User: A tryptophan on a strand, with loops nearby, marks this site on a YbhB/YbcL family Raf kinase inhibitor-like protein.

The target sequence is: MAPDEQRDASDEFALRSPAFDDGTEIPRQYGYTKQNRSPPLEISGVPADAASLALVMDDPDAMKPAGKVWDHWVVWNIDPDTTDIADGDVPAGAVEGTNSYGSRGYGGPNPPDGEHTYRFALYALDTELDLEPGATKAHLERFIDGHVVAETRLTGTYAP

The starting minibinder, 63 residues long, is: MSEEERRRFVEEARRVMQQLNQLLDELLEAAAGIMSKEERQEARQRFNERLTEFMSSLGVYPY

The two are predicted to dock like this:
Amino acid sequence: MAPDEQRDASDEFALRSPAFDDGTEIPRQYGYTKQNRSPPLEISGVPADAASLALVMDDPDAMKPAGKVWDHWVVWNIDPDTTDIADGDVPAGAVEGTNSYGSRGYGGPNPPDGEHTYRFALYALDTELDLEPGATKAHLERFIDGHVVAETRLTGTYAP
Amino acid sequence: MSEEERRRFVEEARRVMQQLNQLLDELLEAAAGIMSKEERQEARQRFNERLTEFMSSLGVYPY
Repeated sequence: MAPDEQRDASDEFALRSPAFDDGTEIPRQYGYTKQNRSPPLEISGVPADAASLALVMDDPDAMKPAGKVWDHWVVWNIDPDTTDIADGDVPAGAVEGTNSYGSRGYGGPNPPDGEHTYRFALYALDTELDLEPGATKAHLERFIDGHVVAETRLTGTYAP
Repeated sequence: MSEEERRRFVEEARRVMQQLNQLLDELLEAAAGIMSKEERQEARQRFNERLTEFMSSLGVYPY
């Protein structure tokens, strides 16, 4: 009979925000027509064998009205020792991709038809990526395939 | 306008929106030695508001 292994919550790979709780409203200032800047993030429990982190923020609720998932923020080569990403910032050395607005970096929520749920997916990777600056989420997904050692997720809502 | 014509228009309008955002990105990056970070943020916000209003008037929405 194998003993149950109990883990401290601080050992789990986790993504949180000091600006909103998981599943709750993203503050208005982070919206596309407001200050249009990324919310602050906190990272803990990164696996010891991670060589880099990648972050994707997107909106799957856009699939029905737009015919596609809307990509808001794509970032890779985040230092695995990163514990905090400041409001409106990206860690030194990290690279930002092209969002669905056509810009590099963060483009905030702007749902036209009601409350949408936005996903912040954080991937721990066993490699750094040699991916061109300005690449899209689709490009990133091809490059991380087979390299993901852990994944965690934060969600937030935003209404018109 | 047929449903297919409307769909094609929306796709083209999104492509134009993306090009406009890219041009503003380039302008604000070039202005970094002239405009403060705060001034560039305000310029982006005003553009985003107007772009959203204009595109919405055409039935084209970002998310």

How do they meet?

Expert: Every structure and binding outcome here is computed, with nothing measured. The binder's first helix lies against that tryptophan, target Trp70, and the target loop around Tyr101. Its second helix meets target Tyr32 through Lys34, and its tail reaches target Trp70 and Pro112. Each round is compared with the working design, the best so far.

User: Binder Gln18 hydrogen-bonds to the backbone of target Ser100 and rests against Tyr101 and Gly102. Would you expect Gln18Arg to help engagement?

Expert: No, it is predicted to hinder it. Arginine keeps the packing but loses the hydrogen bond, which may matter in this design.

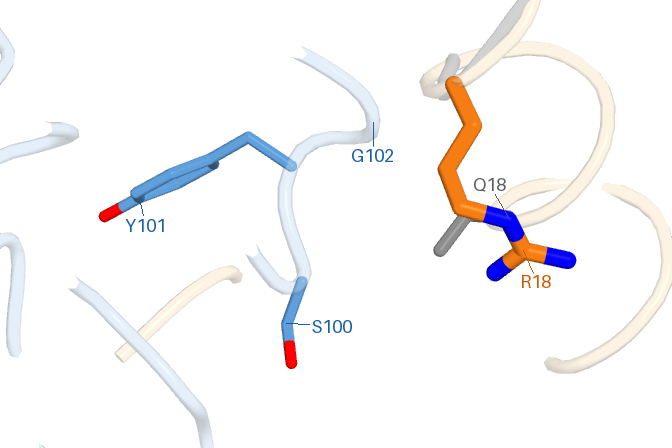
Gln18Arg, with the old side chain gray, the new one orange, and target Ser100, Tyr101 and Gly102 blue. In every panel, a dashed line is a polar contact in that particular model; the text goes by what most predictions agree on, which may be fewer bonds.

User: Binder Met17 touches target Trp70 and Tyr101. What happens with Met17Phe and Gln18Asn together?

Expert: Predicted binding decreases. Phe17 touches only target Tyr101, and Asn18 lacks the bond to target Ser100. Either loss could contribute.

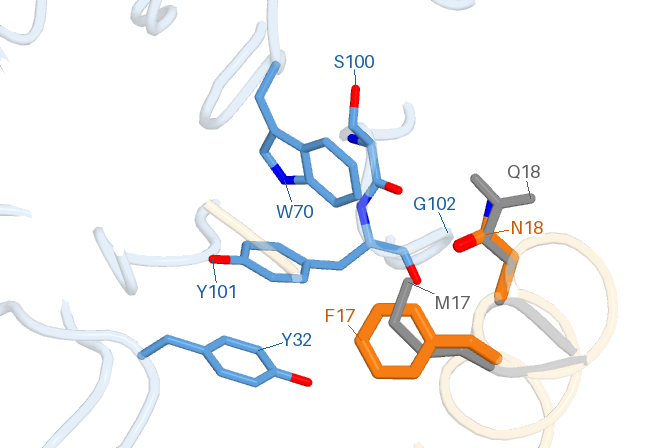
Met17Phe and Gln18Asn beside target Trp70, Ser100 and Tyr101.

User: Binder Glu49 leans on target Thr33. Would Glu49Tyr give a stronger or weaker binder?

Expert: Weaker, by prediction. Tyrosine only grazes that threonine, and binder Gln22 loses its hydrogen bond to the backbone of target Gly102. The ring may fit poorly here.

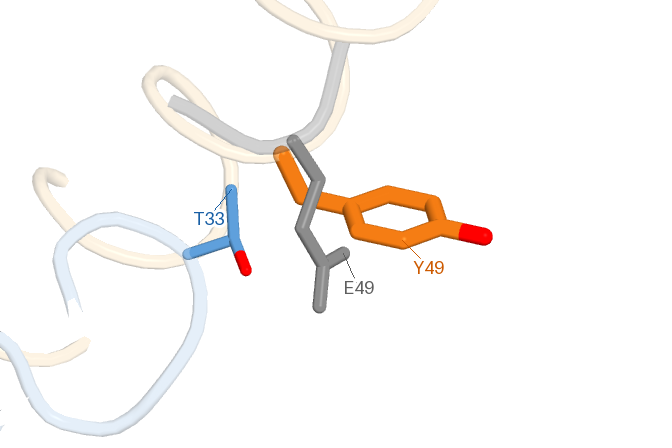
Glu49Tyr beside target Thr33.

User: Is binding lost with Gln18Asn alone, at the binder position that bonds to target Ser100?

Expert: Yes, predicted binding declines sharply, and the binder has no reliable placement. Asparagine is one carbon shorter, so its amide may fall short of the target backbone. That doesn't explain why it does less harm alongside Met17Phe.

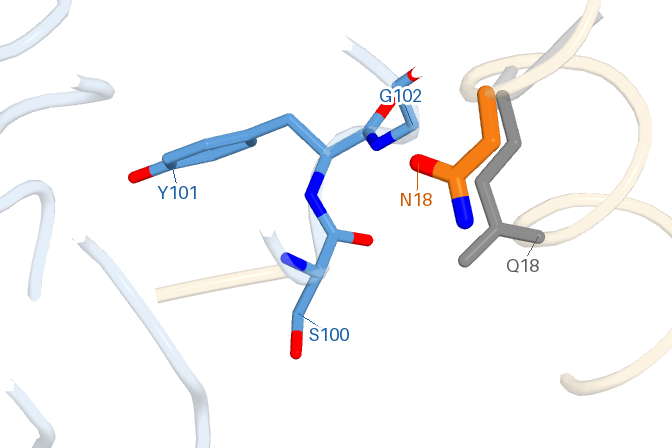
Gln18Asn, laid onto the earlier design's pose, with target Ser100, Tyr101 and Gly102.

User: In the binder's tail, Tyr61 rests on target Pro112. Is Tyr61Phe a favourable replacement?

Expert: No, it is predicted to be strongly unfavourable, leaving the binding arrangement uncertain. Only a hydroxyl is removed, which suggests that group matters, though the proline contact doesn't show why.

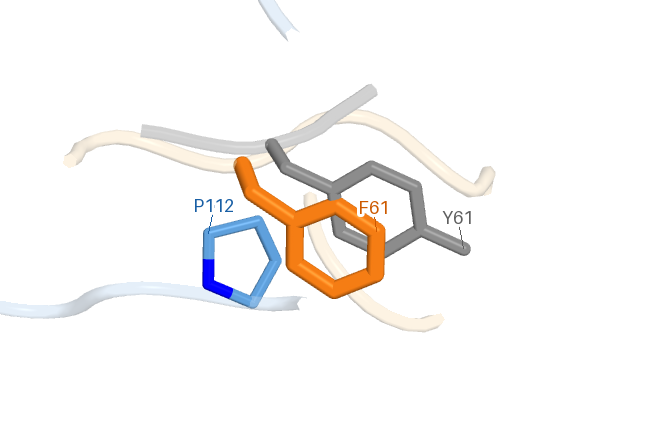
Tyr61Phe beside target Pro112.

User: Binder Asn48 sits against target Tyr32, hydrogen-bonding to both its backbone and its side chain. Would you expect Asn48Phe to help?

Expert: No, it is expected to hinder engagement greatly, and no dependable pose emerges. Phenylalanine cannot make the amide's hydrogen bonds and is probably too bulky for this spot.

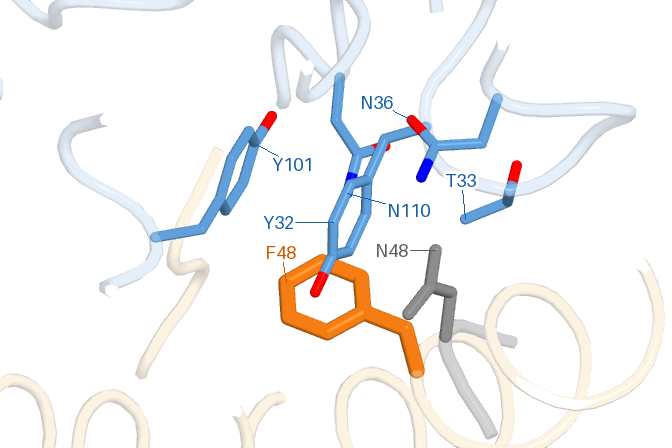
Asn48Phe, laid onto the earlier design's pose, near target Tyr32, Thr33 and Asn110.

User: Ser56, in the binder's second helix, has no consistent target contact. What happens with Ser56Tyr?

Expert: Predicted binding increases, and this becomes the working design. Tyrosine reaches target Pro112, and aromatic faces generally pack well against proline rings. Binder Pro62 also gains contact with target Trp70, and the backbone of binder Tyr63 bonds to target His72, so the new ring may help seat the tail.

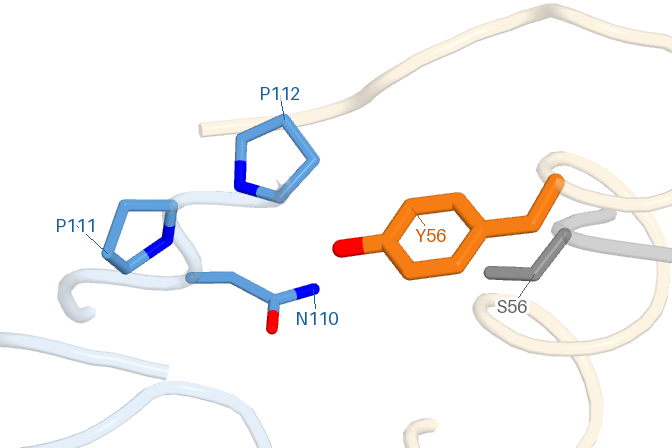
Ser56Tyr beside target Asn110, Pro111 and Pro112.

User: Binder Arg14 bonds to the backbone of target Ala66 and touches both Ala66 and Trp70. Would Arg14Lys, with Tyr56Phe at the new proline contact, be stronger or weaker?

Expert: Much weaker in the prediction, with a different pose. Lys14 now bonds to target Asn110 and the Pro111 backbone and touches Pro112, while Phe56 moves to target Trp70 and Tyr101. The original residues may help set the orientation, but their effects aren't separated.

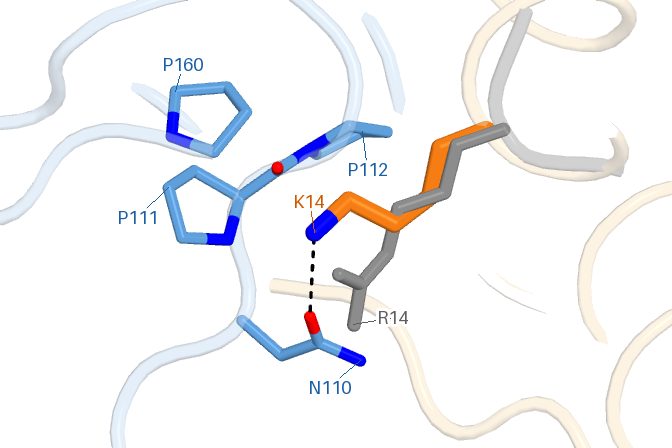
Arg14Lys, with the old binder laid onto the new pose, near target Asn110, Pro111 and Pro112.

User: Binder Gln18 and Asn48 bond to target Ser100 and Tyr32, respectively. Is binding lost with Gln18Tyr plus Asn48Trp?

Expert: Yes, computed binding falls steeply, and the binder can't be placed with confidence. Exchanging two amides for large rings probably disrupts their hydrogen bonds, though either replacement might be enough.

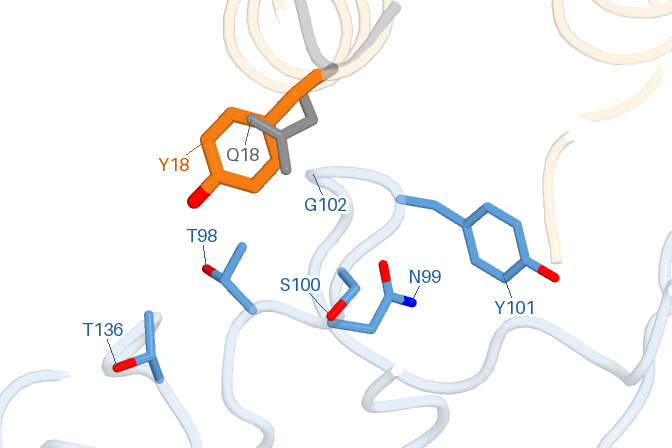
Gln18Tyr near target Ser100, Tyr101 and Gly102.

User: Binder Pro62 lies against target Trp70 and Tyr101. Could you say whether Pro62Ile is favourable?

Expert: Yes, it is predicted to be favourable, and it joins Tyr56 in the working design. Isoleucine touches the same two rings, while binder Tyr63 gains contact with target His116 and loses a bond to the backbone of target Pro65. A branched hydrophobic side chain on a freer backbone may let the tail settle better.

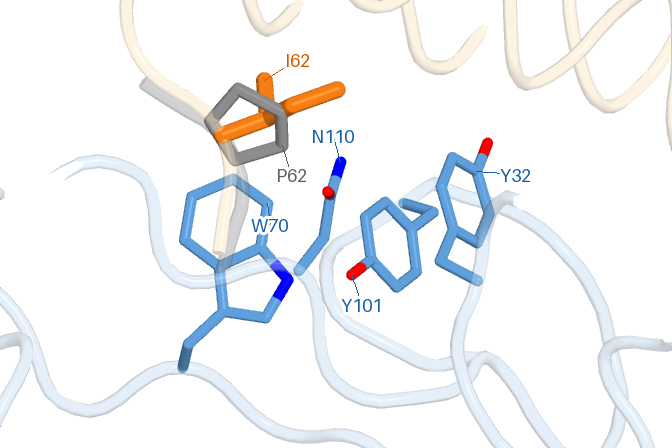
Pro62Ile among target Tyr32, Trp70, Tyr101 and Asn110.

User: In the binder's first helix, Asn21 bonds to the backbone of target Tyr101, and Asp25 to target Ser103. Would Asn21Lys with Asp25Leu help engagement?

Expert: No, the pair is expected to hinder it severely, with no trustworthy pose. Leucine's side chain cannot hydrogen-bond, and lysine may be too long to stand in for asparagine. Neither can be blamed alone.

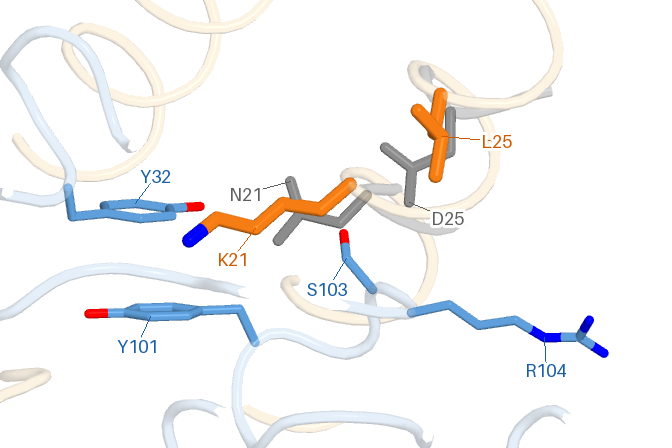
Asn21Lys and Asp25Leu, laid onto the earlier design's pose, near target Tyr32, Tyr101 and Ser103.

User: Binder Gln18 still bonds to target Ser100. What happens with Gln18Arg in the present working design?

Expert: Predicted binding stays about level, and glutamine is kept. Arginine again loses that bond while touching target Tyr101 and Gly102. Perhaps the improved contacts around the tail now make the loss easier to bear.

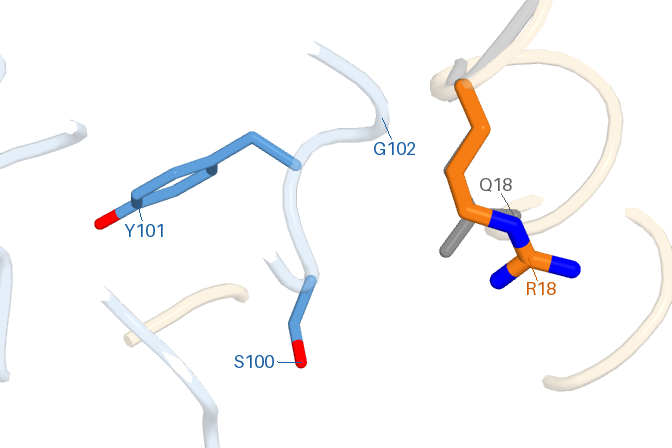
Gln18Arg beside target Ser100, Tyr101 and Gly102.

User: Binder Gln45 bonds to the backbone of target Thr33 and touches Lys34. Is Gln45Asn stronger or weaker?

Expert: Neither; the prediction is comparable, so it isn't carried forward. Asparagine bonds to the backbone of target Lys34 and touches Gln35, while binder Thr52 takes over from Glu49 against target Thr33. These exchanges seem to balance.

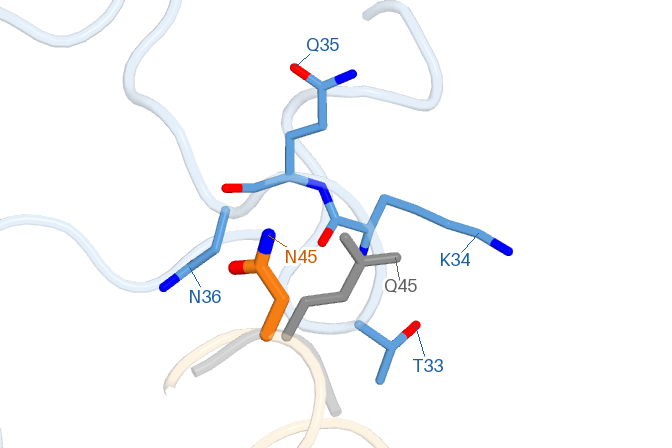
Gln45Asn beside target Thr33, Lys34 and Gln35.

User: In the working design, Glu49 still touches target Thr33. Is binding lost with Glu49Lys?

Expert: Yes, modelled binding declines. Lysine keeps that contact, so packing doesn't explain it. Both tyrosine and lysine remove a negative charge, which may suit a target loop carrying Lys34 and Arg37.

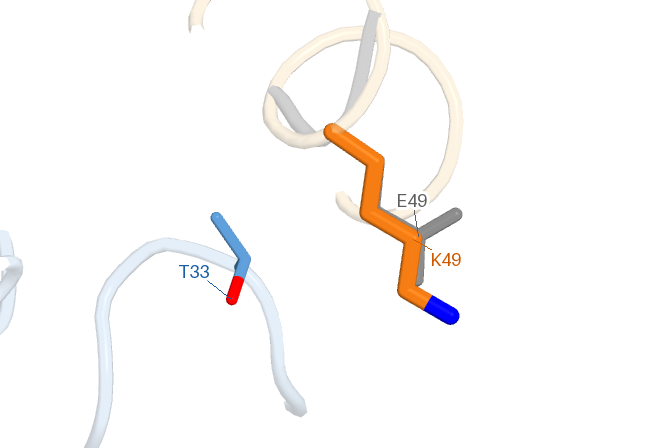
Glu49Lys beside target Thr33.

User: Binder Gln41 only brushes target Arg37. Is Gln41Asn favourable?

Expert: It is predicted to be neutral, and the working design stands. The shorter side chain has no lasting contact, suggesting that this edge of the interface contributes little.

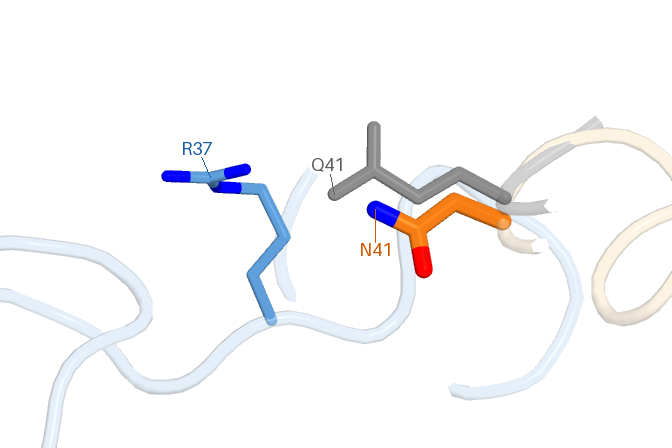
Gln41Asn near target Arg37.

User: Binder Met17 currently rests on target Tyr101. Would you expect Met17Ile to help?

Expert: No, predicted engagement seems unaffected, so methionine stays. Isoleucine hardly reaches that ring, but the backbone of binder Tyr63 gains a bond to target Tyr118, which may compensate.

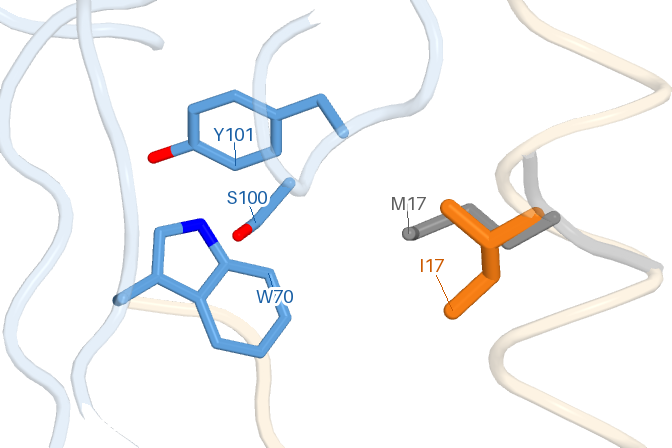
Met17Ile near target Trp70, Ser100 and Tyr101.

User: Binder Met17 and Ile62 both touch target Tyr101, and Ile62 also meets target Trp70. What happens with Met17Gln plus Ile62Met?

Expert: Predicted binding decreases greatly. Gln17 bonds to the backbone of target Tyr101, and Met62 keeps both ring contacts and adds target Tyr32. Elsewhere, binder Asn21 gains packing against target Tyr101, binder Tyr56 bonds to the target's Asn110 backbone, and binder Tyr63 switches its backbone bond from target His72 to Tyr118. These contacts don't explain so large a drop. Placing a polar amide in a hydrophobic cluster may be costly, as may methionine's flexibility.

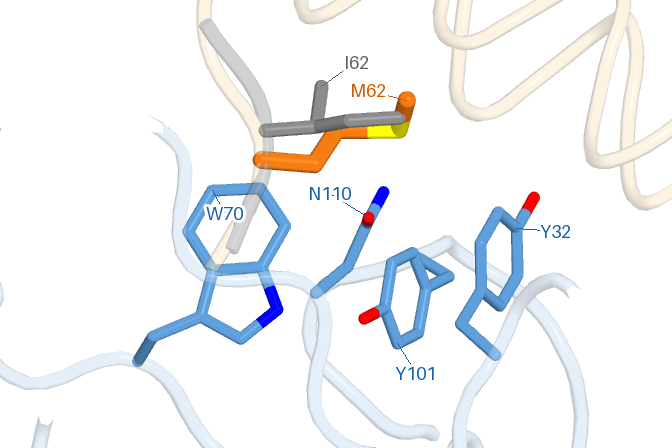
Ile62Met among target Tyr32, Trp70, Tyr101 and Asn110.

User: Binder Arg14 bonds to the backbone of target Ala66 and touches Trp70, while binder Glu42 has no regular target contact. Would Arg14Trp with Glu42Arg be stronger or weaker?

Expert: Stronger, by prediction, and both enter the working design. Trp14 gives up the hydrogen bond but lies against target Ala66, Lys68 and Trp70, while Arg42 finds no steady partner. The broad indole ring is a plausible cause, although a charge effect from Arg42 can't be excluded.

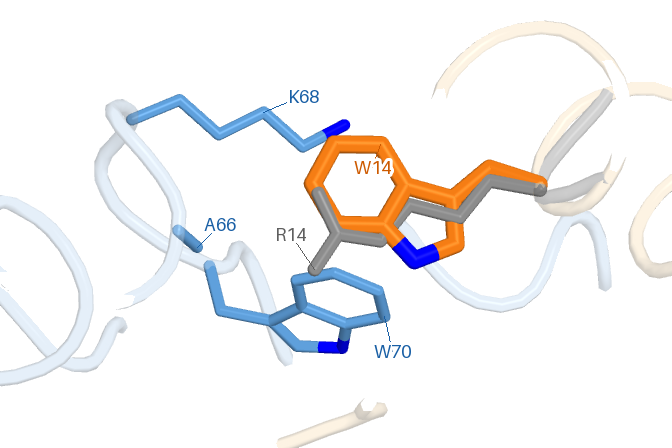
Arg14Trp beside target Ala66, Lys68 and Trp70.

User: Which design comes out best overall?

Expert: The one combining Arg14Trp, Glu42Arg, Ser56Tyr and Pro62Ile. It is predicted to bind far better than the start, with a confidently modelled interface.

Its sequence is: MSEEERRRFVEEAWRVMQQLNQLLDELLEAAAGIMSKEERQRARQRFNERLTEFMYSLGVYIY

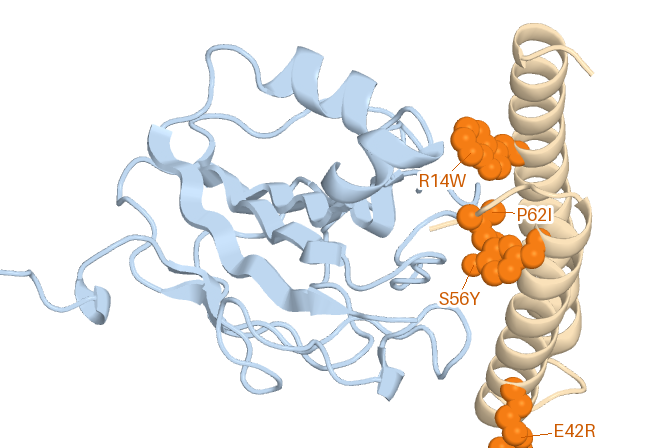
The final complex, with the target pale blue, the binder pale orange, and side chains that differ from the start as orange spheres.

User: What does this target want from a binder?

Expert: The predictions favour hydrophobic packing around target Trp70, Tyr101 and Pro112. On the binder, Tyr56 and Ile62 each help as single replacements, while Trp14 is supported only together with Arg42. Position 17 accepts methionine or isoleucine, and Tyr61 appears to need its hydroxyl. Binder Tyr63 makes extensive contacts, though no round varies it.

Along the target's loops, the predictions favour polar side chains of suitable reach: binder Asn48 against target Tyr32, and binder Gln18, Asn21 and Asp25 along target Ser100 through Ser103. Glutamate is preferred at binder position 49, whereas positions 41 and 45 tolerate a shorter amide.

They argue against shortening binder Gln18, putting a large ring at 48, or making the paired replacements Asn21Lys with Asp25Leu, Arg14Lys with Tyr56Phe, and Met17Gln with Ile62Met. The favoured designs add packing against the target's rings while keeping the hydrogen bonds to its loops.